Student: What surface of the target does this binder cover?

Tutor: The target is a creatininase from Oscillospiraceae, and the binder lies across a patch of helices and neighbouring loops. The helices mix nonpolar side chains with polar and charged ones, and one loop is rich in aromatic rings. All structures and binding outcomes here are computed rather than measured.

Student: The target's sequence is: MNKGAAAPLFICNQEGVRPMLKPINQMSWLEVDALDRSRLAYVLPVGSTEQHGRHLPVGTDDLILQTSLDGLEKHLKTENTFLRLPTLHYGNSFEHLDFPGTVTLRTATMLAFVEDLMMCMQRHQVKYLVIVNSHGGNAPVFHAMAQEWGQRFGIRVFNIDYFGSNFFQDAQPLLQTAINQDIHGGEIETAYLQYALPQTVKADFIRPENDVFVELKNYYYGWLTRDLAPGSGLLGGASRSTLETGEKLFRYVQDKLAGYFHAFDKELNDARK

The starting design, a 67-residue minibinder, is: MSELERLLEEAIEKAPPSEMAAVLSLRNLQRQAKRESPEIRRRLEKGFINFLRPYIRRLEADARAAQ

What happens with L44V, in the binder's third helix?

Tutor: It is expected to hurt badly. The binder's Leu44 rests against the target's Thr107, but with valine the binder cannot be placed reliably on the target. Valine is shorter and less comfortable in a helix, so it may leave a gap or unsettle the backbone. Leucine stays.

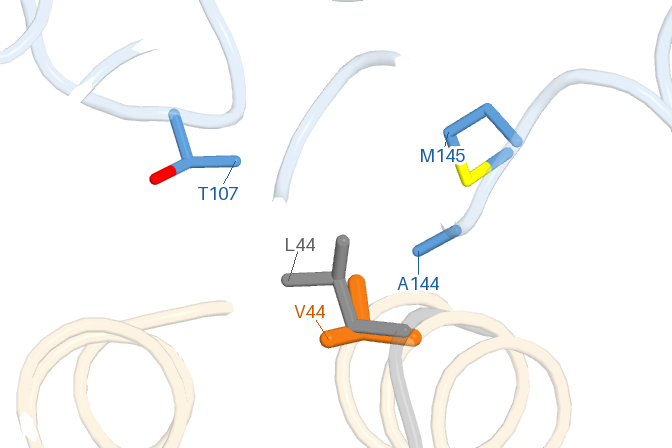
L44V laid onto the earlier design's pose, with the old side chain gray, the new one orange, and target residues Thr107, Ala144 and Met145 blue. These views use one predicted model apiece and draw its polar contacts as dashes; a bond that most other predictions lack is treated as absent in the text.

Student: What about I12R, in the first helix?

Tutor: The predicted effect is neutral. The binder's Ile12 only grazes the target's Tyr220, whereas arginine lies against the target's Tyr221 and hydrogen-bonds to it. Meanwhile, the binder's Arg27 loses its contact with Tyr220, so gain and loss may cancel. The starting design remains the best so far.

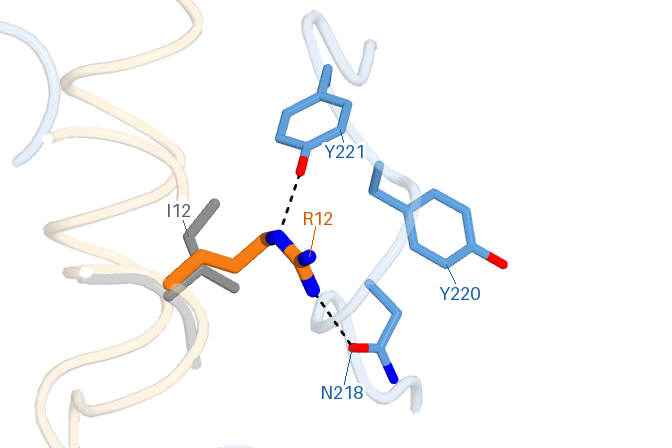
I12R, with target residues Asn218, Tyr220 and Tyr221.

Student: How does L24Y fare, in the second helix?

Tutor: It is expected neither to help nor to hurt. The binder's Leu24 touches the target's Leu216, Lys217 and Tyr220. Tyrosine stays against Leu216 and Lys217 and hydrogen-bonds to their backbone, but gives up Tyr220. Surface hydrogen bonds often just replace bonds to water, which may be why they bring no advantage here. The change is not kept.

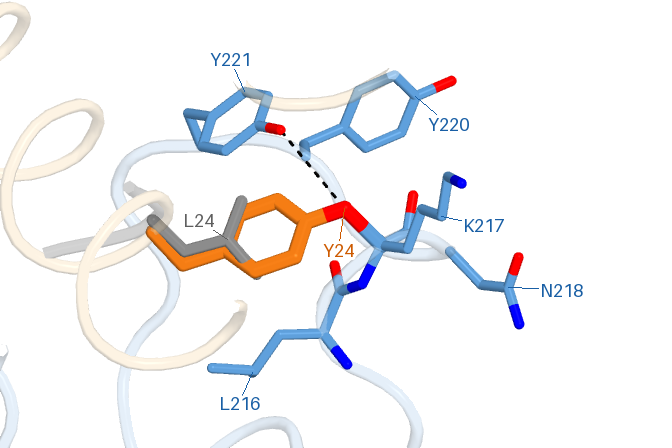
L24Y, with target residues Leu216, Lys217, Asn218, Tyr220 and Tyr221.

Student: And R31N, further along that helix?

Tutor: This change is predicted to boost binding. The binder's Arg31 leans on the target's Tyr221 and hydrogen-bonds to its backbone. Asparagine keeps the backbone bond without the packing, so the contacts alone don't explain the gain. Possibly a short amide makes that bond while giving up less freedom of movement than a long, flexible arginine. This candidate becomes the best design so far.

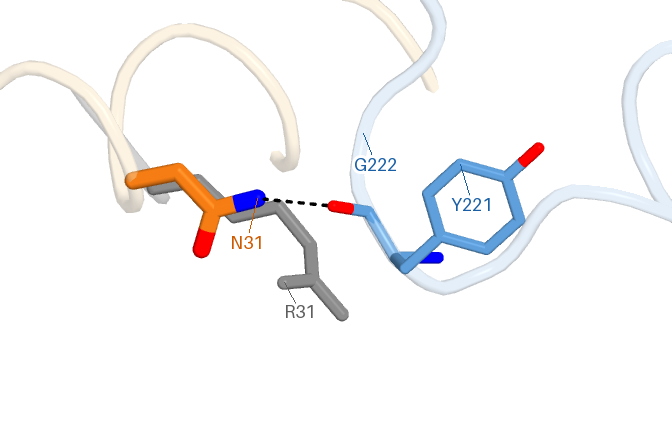
R31N, with target residues Tyr221 and Gly222.

Student: With Asn31 in place, what does F48M do in the third helix?

Tutor: The predicted effect is strongly positive. The binder's Phe48 sits against the target's Ala144, which methionine hardly reaches, but the binder's Leu44 gains a contact with the target's Leu111. One reading is that swapping a rigid ring for a flexible chain lets the helix settle better, so the benefit appears a turn away. Met48 joins Asn31 in the best design so far.

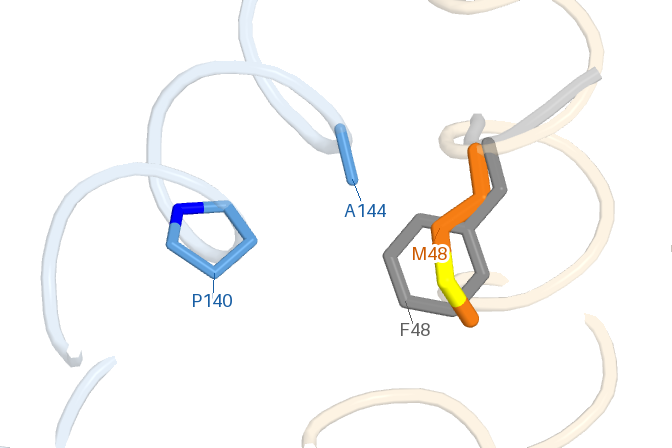
F48M, with target residues Pro140 and Ala144.

Student: Back in the second helix, how does L24F compare with that design?

Tutor: Predicted binding is about the same. The binder's Leu24 now touches the target's Leu216 and Tyr220. Phenylalanine keeps Leu216 and trades Tyr220 for Lys217 and Trp223, while the binder's Ser18 picks up the target's Gln169 and Ile179. Together with the tyrosine candidate, this suggests that the target's aromatic loop accepts several bulky side chains without much preference. Leu24 is retained.

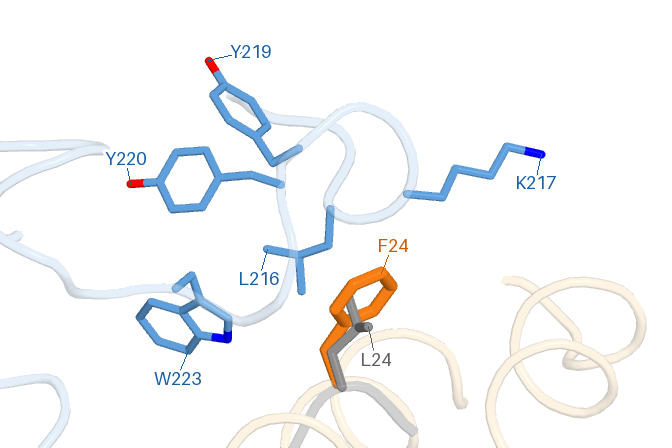
L24F, with target residues Leu216, Lys217, Tyr219, Tyr220 and Trp223.

Student: What is the prediction for L44K, in the third helix?

Tutor: It is predicted to diminish binding sharply. In the best design so far, the binder's Leu44 nestles among the target's Thr107, Leu111 and Met145. Lysine yields no trustworthy arrangement of the complex, so its contacts are unknown. Burying a charge in this largely nonpolar spot is probably costly, and the valine result suggests that shape matters as well as nonpolar character. Leucine again stays.

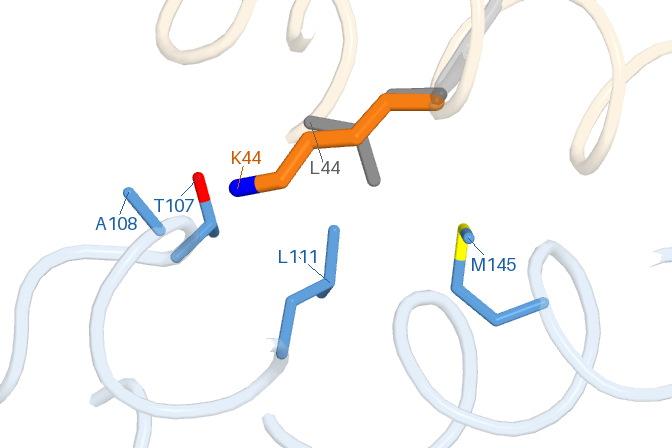
L44K laid onto the earlier design's pose, with target residues Thr107, Ala108, Leu111 and Met145.

Student: What about F51D, later in the same helix?

Tutor: Little difference is expected. The binder's Phe51 lies against the target's His143. Aspartate keeps that contact and adds a hydrogen bond to the backbone of the target's Ala144. Elsewhere, the binder's Leu24 gains the target's Trp223, and the binder's Asn50 stops packing against the target's Gln147. The ring seems dispensable, but replacing it offers no advantage, so Phe51 remains.

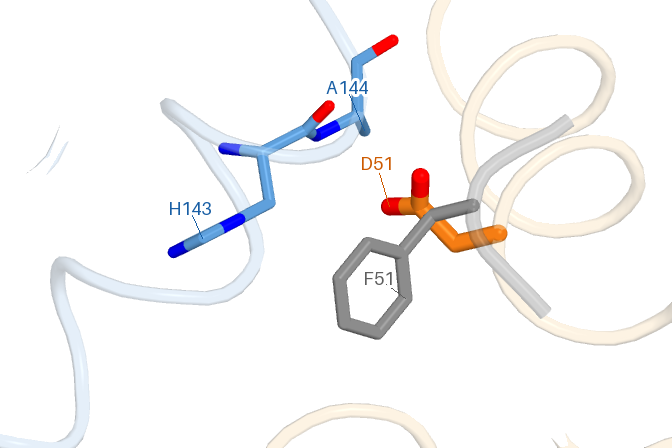
F51D, with target residues His143 and Ala144.

Student: How does I12Y do in the first helix?

Tutor: Its predicted effect is negligible. In the best design so far, the binder's Ile12 contacts the target's Lys217 and Tyr220. Tyrosine keeps Lys217, loses Tyr220 and hydrogen-bonds to the backbone of the target's Asn218. The binder's Ser18 also meets the target's Gln169. As with arginine, the contacts seem to be rearranged without net gain, and Ile12 is kept.

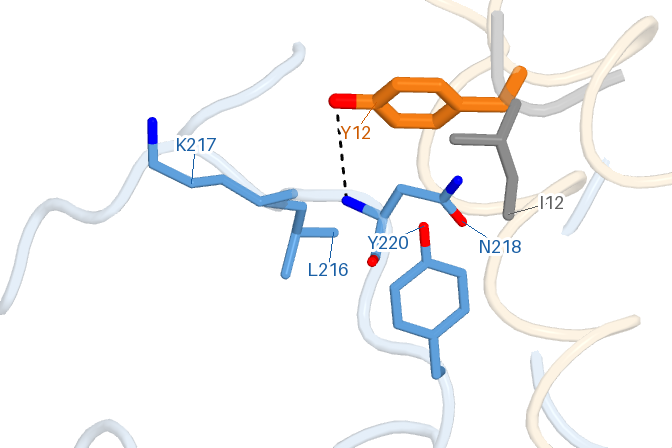
I12Y, with target residues Leu216, Lys217, Asn218 and Tyr220.

Student: And E36K, in the loop between the second and third helices?

Tutor: The predicted effect is strongly negative. The binder's Glu36 hydrogen-bonds to both the backbone and the side chain of the target's Thr107. With lysine, the binder's position becomes uncertain. A carboxylate can accept hydrogen bonds from backbone amides and hydroxyls, whereas a charged lysine side chain only donates, so the change probably removes an anchor. Glu36 stays.

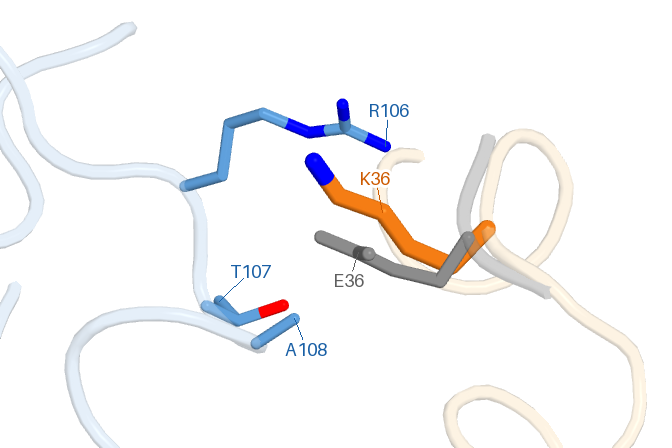
E36K laid onto the earlier design's pose, with target residues Arg106, Thr107 and Ala108.

Student: What does E36R do at that position?

Tutor: It too is expected to hurt a great deal. No dependable complex emerges to show what replaces glutamate's bonds to the target's Thr107. Arginine is also a positively charged donor, so the same inference applies, and the target's neighbouring Arg106 might repel either replacement. These candidates cannot separate lost hydrogen bonds from reversed charge. Glutamate is kept.

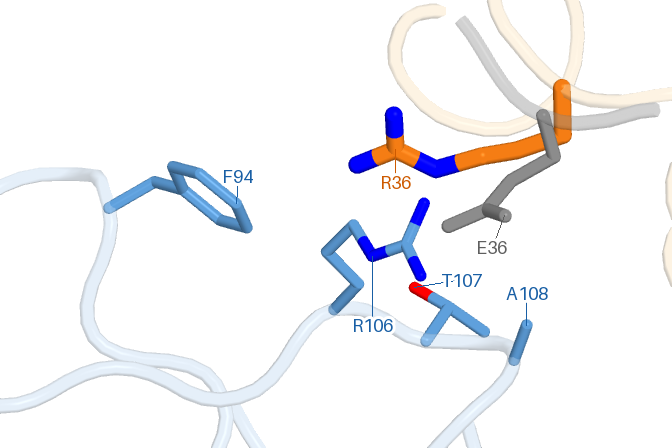
E36R, with target residues Phe94, Arg106, Thr107 and Ala108.

Student: How about R43H, in the third helix?

Tutor: This is predicted to diminish binding greatly. The binder's Arg43 forms salt bridges with the target's Glu115 and Glu148 and lies along Met145 and Glu148, despite the like charge of the target's Arg152 close by. The histidine candidate has no reliable placement. Being shorter and mostly uncharged at neutral pH, histidine probably cannot bridge those glutamates. Arg43 remains.

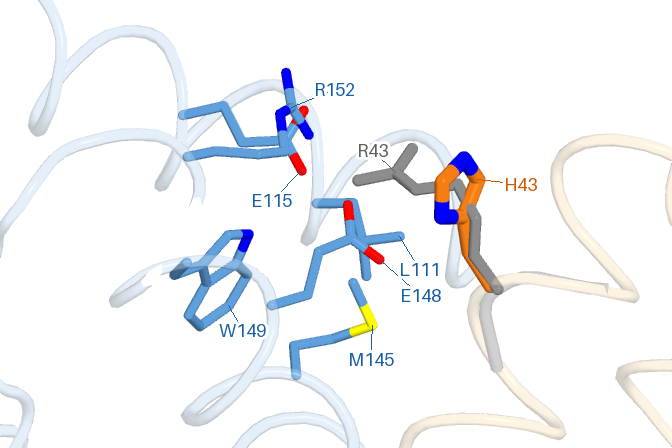
R43H laid onto the earlier design's pose, with target residues Leu111, Glu115, Met145, Glu148, Trp149 and Arg152.

Student: What happens with A22Y, in the second helix?

Tutor: It is expected to help. The binder's Ala22 touches only the target's Gly164. Tyrosine keeps that contact, spreads across the target's Ala139, Pro140 and His143, and hydrogen-bonds to His143. The ring appears to cover surface that a methyl group cannot reach, though the shares of packing and hydrogen bonding are unclear. Tyr22 is carried forward with Asn31 and Met48 in the best design so far.

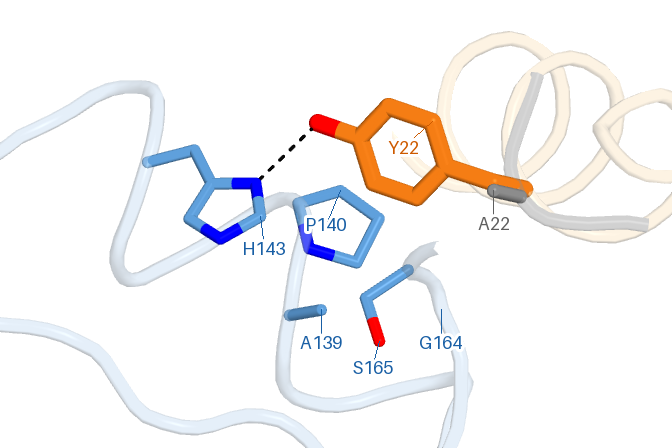
A22Y, with target residues Ala139, Pro140, His143, Gly164 and Ser165.

Student: On that design, what does F51Y do in the third helix?

Tutor: It is predicted to leave binding essentially unchanged. Phenylalanine and tyrosine both rest on the target's His143, and the added hydroxyl finds no hydrogen-bond partner on the target. That may be why the rings behave alike. The change is set aside.

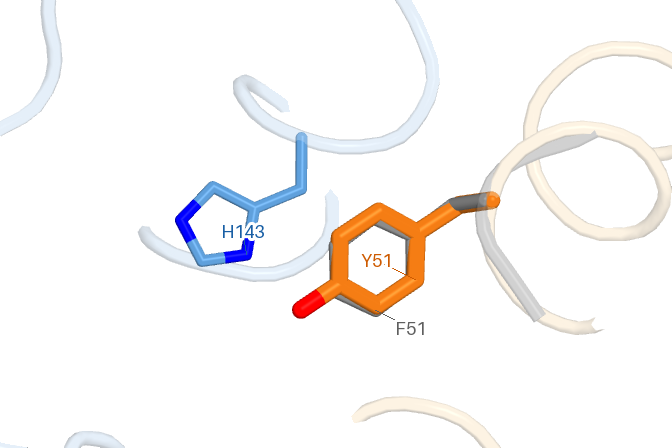
F51Y, with target residue His143.

Student: And F51L?

Tutor: The predicted effect is neutral again. Leucine retains phenylalanine's contact with the target's His143 and adds Ala144, and a backbone hydrogen bond appears between the binder's Glu13 and the target's Lys217. However, the binder's Tyr22 loses the target's Ala139 and Pro140, and the binder's Asn50 no longer packs against the target's Gln147. These shifts may offset each other, and Phe51 stays.

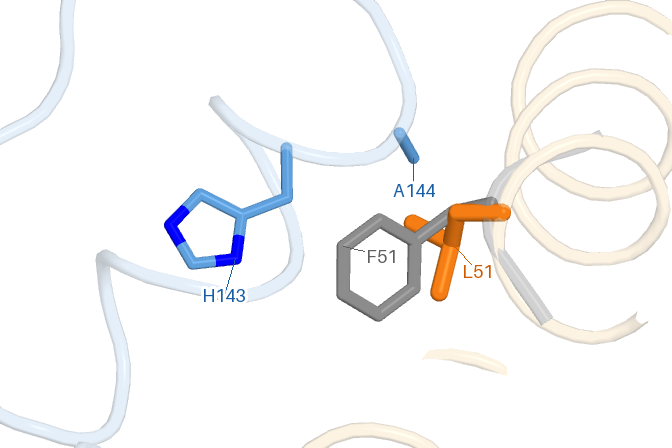
F51L, with target residues His143 and Ala144.

Student: Which candidate is best overall?

Tutor: The one combining A22Y, R31N and F48M. Together these changes are predicted to boost binding greatly over the start, and the interface is modelled with confidence.

Its sequence is: MSELERLLEEAIEKAPPSEMAYVLSLRNLQNQAKRESPEIRRRLEKGMINFLRPYIRRLEADARAAQ

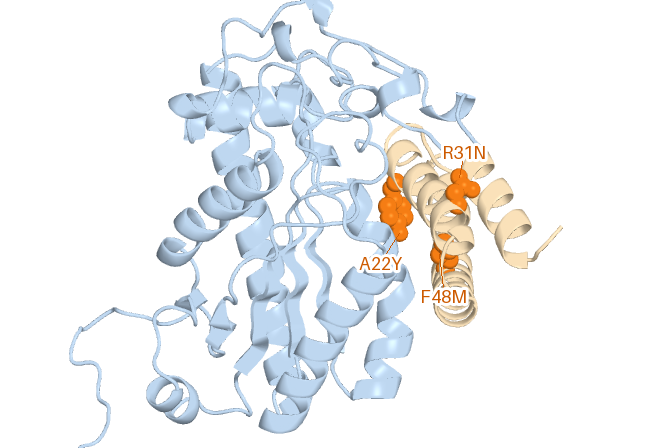
The whole final complex, with the target pale blue, the binder pale orange, and the side chains changed by A22Y, R31N and F48M as orange spheres.

Student: So what does this target want from a binder?

Tutor: The predictions favor keeping the binder's Glu36, Arg43 and Leu44, which appear to carry the interface. That means a hydrogen-bond acceptor facing the target's Thr107 and Ala108, a long positive side chain reaching its Glu115 and Glu148, and a well-fitting nonpolar one against its Leu111 and Met145. They argue against lysine or arginine at binder position 36, histidine at 43, and valine or lysine at 44.

Around those anchors, they favor tyrosine at binder position 22 to cover the target's Pro140 and His143, a short amide at 31 to meet the backbone of the target's Tyr221, and flexible methionine over phenylalanine at 48. Binder positions 12, 24 and 51 tolerate every replacement tried, but new contacts there bring no clear gain in predicted binding.